Interviewer: The starting design is a 92-residue minibinder against the H15 domain of rat heterochromatin protein 1-binding protein 3.

Target: PQVKLEDVLPLAFTRLCEPKEASYSLIRKYVSQYYPKLRVDIRPQLLKNALQRAVERGQLEQITGKGASGTFQLKK

Starting design: MSLRERIVRALYAFADDFALELVPRKGLKEAMRIQRKMIPIIEAAKRTGDFEEVFRRLERVENLGEENKRVLREGARDPEYFIEWVKRRVFN

This is the structural model for those sequences.
């Protein structure tokens, strides 16, 4: 099946973020491990863009940092 | 990595893969709901080591396709089979 990074992010945050925010580095590491076909390990801008779009859509909120740097969490 | 750790890792990978496959069938909201149901079941496996029960509980999760149900049933009897099936599906 076709895997979309924009679907992966909400699922990743649901799995990882029982209590709190997750850093860009944590999310990149998780996605690289469990969704290797997305290749965020060598294409970090794809993940950064997806995080920004998820914030714009109201799926995530950025807690610290600017742009794609810092930490994020699922918006309630 | 111990067998227990390998089973737990495979269970998480199974759950993530199933949730992603569920998105086009039932939508993201339902996929997230199902993922939230599976995670505590897998966490219990880490604490108890009773993987046969965990496989049986996961088999009862809604919206599983027939292949996923079969793999969980066989995994209850043969965790190495489950680990290898997940490896081929997720990492290949």
């Amino acid at each position: 099946p076709q895997v979309k990074l924009e679907d992966v992010l909400p699922l990743a945050f649901t799995r990882l973020c029982e209590p709190k925010e997750a850093s860009y580095s944590l999310i990149r590491k998780y996605v690289s491990q469990y969704y290797p076909k997305l290749r965020v390990d060598i294409r970090p801008q794809l993940l950064k863009n997806a995080l920004q779009r998820a914030v714009e859509r109201g799926q995530l909120e950025q807690i610290t940092g600017k742009g794609a740097s810092g930490t994020f969490q699922l918006k309630k | 990595m111990s067998l227990r750790e390998r089973i737990v890792r495979a269970l998480y990978a199974f759950a993530d893969d199933f949730a992603l496959e569920l998105v086009p069938r039932k939508g993201l909201k339902e996929a997230m709901r199902i993922q939230r149901k599976m995670i505590p079941i897998i966490e219990a496996a880490k604490r108890t080591g009773d993987f046969e029960e965990v496989f049986r509980r996961l088999e009862r999760v809604e919206n599983l396709g027939e292949e996923n149900k079969r793999v969980l049933r066989e995994g209850a009897r043969d965790p190495e089979y489950f680990i290898e099936w997940v490896k081929r599906r997720v990492f290949n």

How does it sit?

Designer: Every structure and outcome here is a computed prediction, untested by experiment. On binder helix 1, Tyr12 rests against target Arg15, while Asp16 forms a salt bridge with that arginine and a hydrogen bond with target Tyr30. Binder Ala19 and Leu20 cover target Leu11. Helix 2 runs across target Pro10, Leu11, Thr14 and Arg15. Each step builds on the best design so far, the parent.

Interviewer: Take Y12W, replacing the tyrosine against target Arg15. Would it bind better or worse than the parent?

Designer: Better, by prediction, so it becomes the parent. Trp12 keeps the contact with target Arg15 and also reaches target Tyr34. The larger ring may help by spanning both.

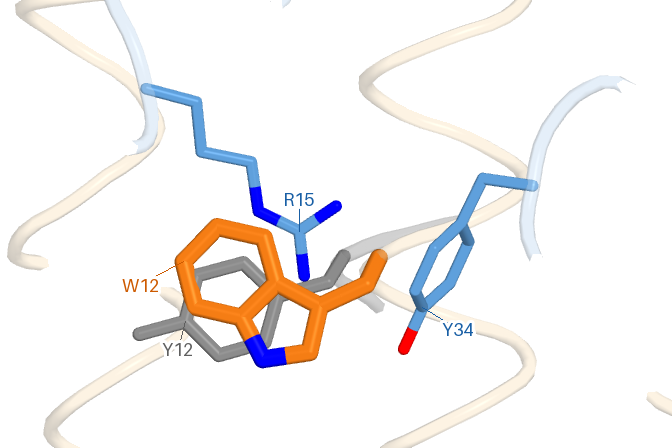
Y12W is shown with the old side chain in gray, the new one in orange, and target Arg15 and Tyr34 in blue. Here and below, any dashes link polar atoms that lie close in one sampled model; the discussion ignores those that don't recur across predictions.

Interviewer: Leu28, on binder helix 2, lies against target Pro10 and Leu11. With L28I, would the binder hold on more firmly?

Designer: No, about as firmly in the model, and leucine stays. Isoleucine touches the same residues, so this hydrophobic patch seems to accept either shape. Binder Asp16 loses its salt bridge without evident cost.

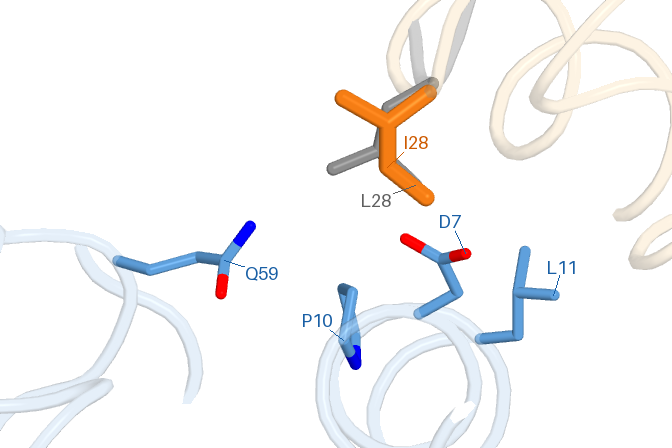
L28I is shown near target Asp7, Pro10, Leu11 and Gln59.

Interviewer: Binder Trp12 touches target Arg15 and Tyr34. Is binding impaired by W12F?

Designer: Yes, predicted binding is impaired, so tryptophan stays. Phenylalanine meets target Arg15 but misses Tyr34. Binder Asp16 loses its salt bridge, while binder Val90 picks up target Pro36. That bridge also disappears with L28I, so its loss alone is an unlikely explanation.

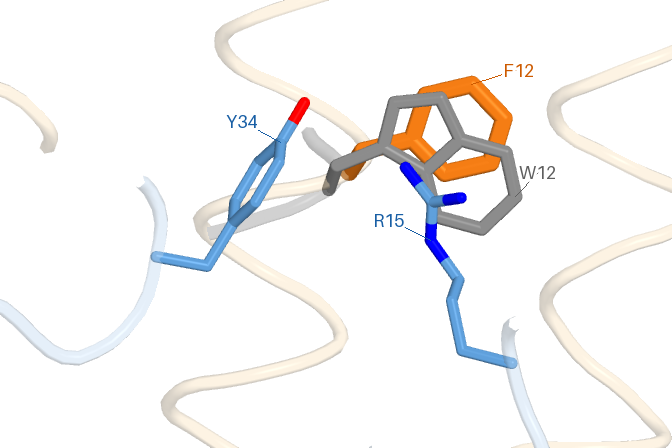
W12F is shown beside target Arg15 and Tyr34.

Interviewer: Arg36, on binder helix 2, contacts target Thr14 and, in this parent, forms a salt bridge with target Glu18. Is the R36N version a better binder?

Designer: No, it's predicted to be poorer, and it is set aside. The short, neutral asparagine loses the bridge and only grazes Thr14. Either loss could matter.

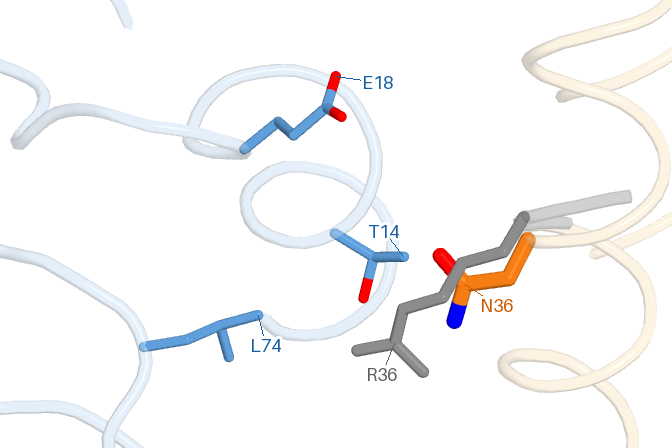
R36N is shown with target Thr14, Glu18 and Leu74.

Interviewer: In the parent, Met32 on binder helix 2 touches target Leu74, and Phe91 on helix 5 touches target Pro36. Assume M32H/F91M is introduced. Is binding predicted to drop?

Designer: Yes, predicted to drop sharply, so neither is kept. The binder can't be placed reliably, leaving no new contacts to interpret. Disturbing hydrophobic packing at both sites is a possible cause, but the changes can't be judged separately.

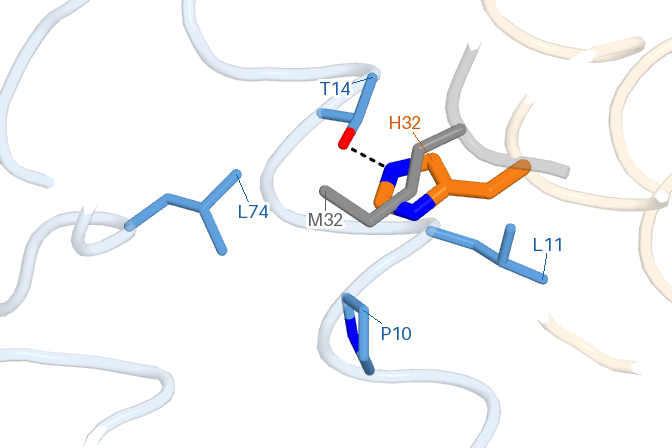
M32H is shown among target Pro10, Leu11, Thr14 and Leu74.

Interviewer: W12G removes the binder ring lying across target Arg15 and Tyr34. Would that bind better or worse?

Designer: Neither; it's computed to be about the same, and the parent keeps Trp12. Glycine hardly reaches either residue. Binder Pro24 gains target Pro1, while binder Ala19 leaves target Leu11. This undercuts the idea that spanning Arg15 and Tyr34 is essential. The contacts don't explain why glycine matches tryptophan when phenylalanine falls short.

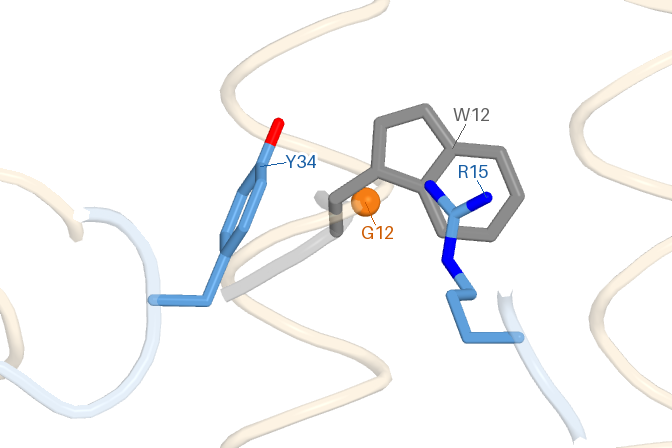
W12G is shown beside target Arg15 and Tyr34.

Interviewer: Back to binder Arg36, which meets target Thr14 and Glu18. Would R36Q give a firmer hold?

Designer: No, the expected hold is about as firm, and arginine remains. Glutamine gives up the salt bridge but still lies against Thr14. It is one carbon longer than asparagine, which suggests that reach matters more here than charge.

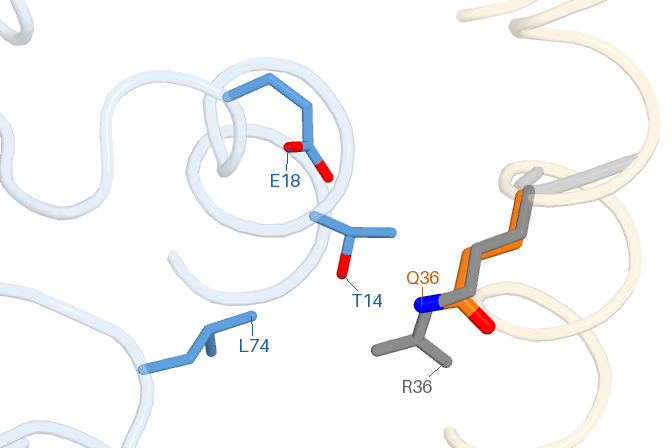
R36Q is shown with target Thr14, Glu18 and Leu74.

Interviewer: Ala31, on binder helix 2, only brushes target Leu11. Does A31L impair binding?

Designer: Yes, severely in the prediction, so alanine stays. No dependable bound arrangement emerges. There may be too little room for leucine, either against the target or within the binder.

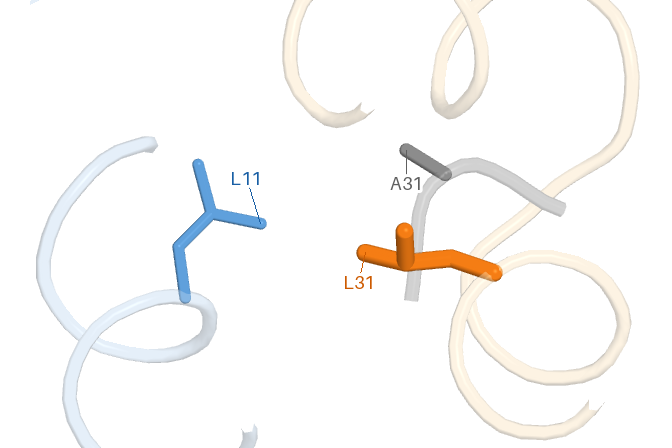
A31L is shown next to target Leu11.

Interviewer: M32Q replaces the binder methionine resting on target Leu74. Is that version a better binder than the parent?

Designer: Yes, it's modelled as the better binder and becomes the parent. Gln32 sits against target Thr14 and hydrogen bonds to both Thr14 and the backbone of target Pro10. Binder Val23 also gains target Leu11. The amide probably helps by satisfying polar groups that methionine serves poorly.

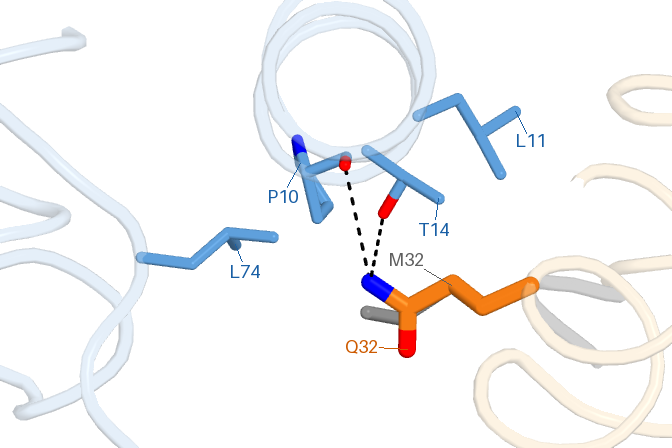
M32Q is shown among target Pro10, Leu11, Thr14 and Leu74.

Interviewer: Gln35, on binder helix 2, touches target Leu11 and Thr14 and hydrogen bonds to the Leu11 backbone. With Q35V, is binding predicted to drop?

Designer: Yes, it's predicted to drop, and glutamine stays. Valine contacts target Thr14 and Arg15, but its side chain can't hydrogen bond. Binder Leu20 loses target Tyr35, and binder Val23 loses target Leu11. New contacts from binder Arg9, Asp16 and Phe91 apparently don't compensate.

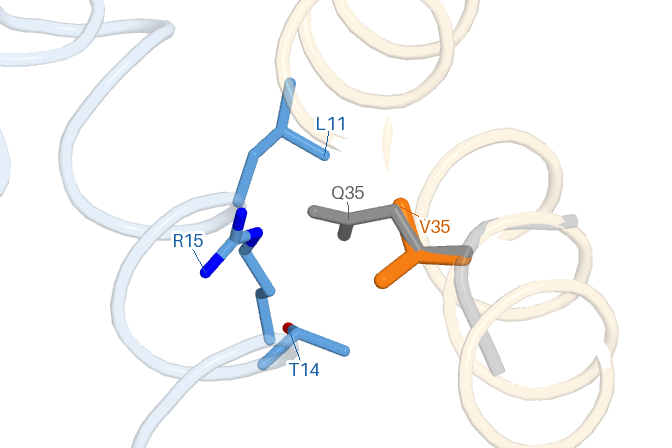
Q35V is shown with target Leu11, Thr14 and Arg15.

Interviewer: Binder Asp17, on helix 1, and Glu43, on helix 2, have no consistent contact with the target. Is binding impaired by D17R/E43R?

Designer: Not at all; predicted binding is enhanced, and both carry forward. Arg17 just skims target Val3 and Tyr35, and Arg43 skims target Arg15. Binder Phe91 gains target Tyr34, and the backbone of binder Asn92 hydrogen bonds to target Lys37, though binder Ala19 leaves target Leu11. The benefit may be indirect, through altered charge or seating, and neither change can take the credit alone.

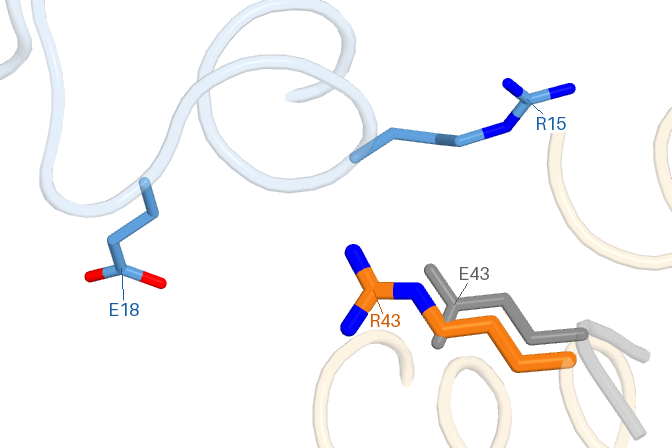
E43R is shown near target Arg15 and Glu18.

Interviewer: Binder Trp12 covers target Arg15 and Tyr34, while binder Gln32 hydrogen bonds to target Pro10 and Thr14. Is the W12E/Q32Y version a better binder?

Designer: No, it's predicted to be far poorer, and the parent stands. The model finds no trustworthy placement. Tyrosine may be too bulky to reproduce glutamine's hydrogen bonds, but the glutamate could contribute too.

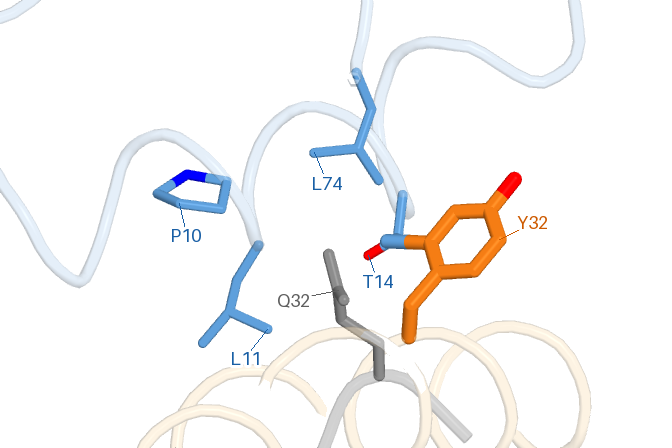
Q32Y is shown among target Pro10, Leu11, Thr14 and Leu74.

Interviewer: Binder Gln35 still lies against target Leu11 and Thr14, bonded to the Leu11 backbone. Would Q35L hold on more firmly?

Designer: No, probably less firmly by prediction, so it isn't kept. Leucine touches target Leu11, Thr14 and Arg15 but lacks the hydrogen bond. Binder Gln32 also loses its bond to target Pro10, and binder Val23 and Phe91 shed contacts, although Ala19 regains target Leu11. As with valine, hydrophobic packing seems a poor substitute for the amide.

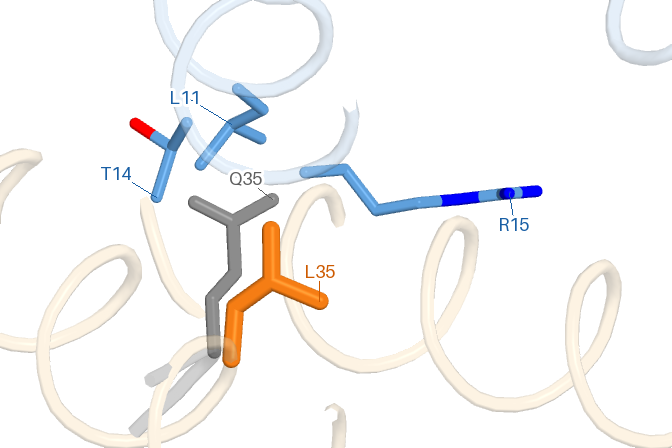
Q35L is shown with target Leu11, Thr14 and Arg15.

Interviewer: Assume W12D/Q35V, replacing the binder's ring on target Arg15 and Tyr34 and its glutamine on target Leu11 and Thr14. Is binding predicted to drop?

Designer: Yes, predicted to drop steeply, so neither is adopted. Asp12 forms a salt bridge with target Arg15 and hydrogen bonds with it and Tyr34. Yet Val35 loses the bond to target Leu11, binder Gln32 loses its bond to target Pro10, and binder Leu20 and Val23 lose some packing. Q35V alone hurts an earlier parent, so it probably contributes, but aspartate's share is unresolved. Attractive new contacts need not add up to a better design.

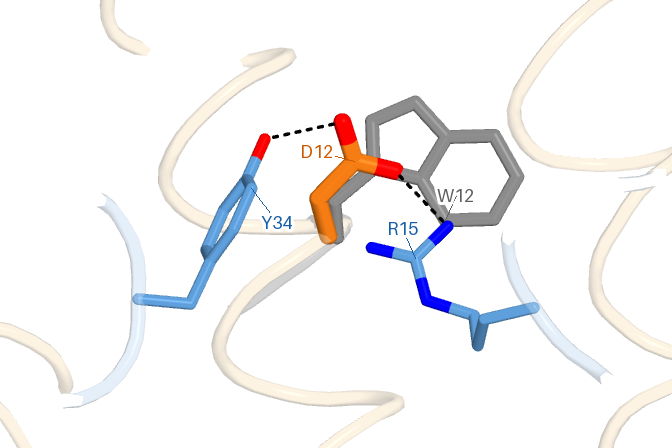
W12D is shown beside target Arg15 and Tyr34.

Interviewer: Which design comes out best overall?

Designer: The one carrying Y12W/D17R/M32Q/E43R. It is predicted to bind far better than the start, with a confidently modelled interface.

Final design: MSLRERIVRALWAFADRFALELVPRKGLKEAQRIQRKMIPIIRAAKRTGDFEEVFRRLERVENLGEENKRVLREGARDPEYFIEWVKRRVFN

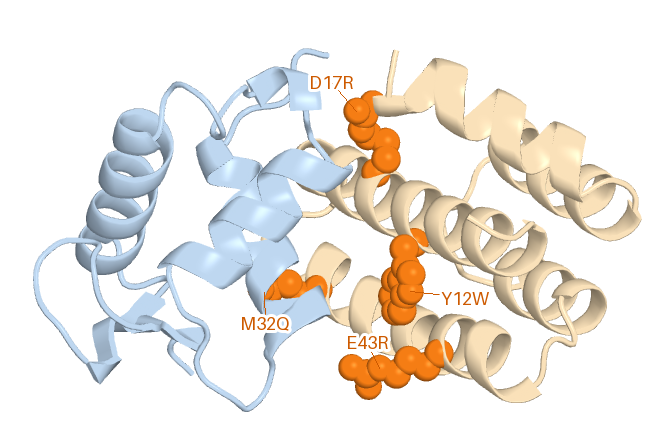
The final complex is shown with the target in pale blue, the binder in pale orange, and side chains that differ from the start as orange spheres.

Interviewer: What does this target want from a binder?

Designer: The predictions favor hydrophobic cover for target Leu11, supplied by binder Leu20, Val23 and Leu28, beside glutamines at binder positions 32 and 35 that hydrogen bond to the target backbone. Binder position 36 seems to need enough length to reach target Thr14, with charge optional.

Around target Arg15 and Tyr34, the favored design uses binder Trp12, Asp16, Ile39 and Phe91. Tryptophan outdoes the other aromatics tried at position 12, though glycine does about as well. Arginines at binder positions 17 and 43 are favored as a pair.

On the binder, the predictions argue against leucine's bulk at 31, hydrophobic replacements at 35 and short asparagine at 36. They also disfavor M32H/F91M and both combinations with an acid at 12, though those changes are judged only in pairs.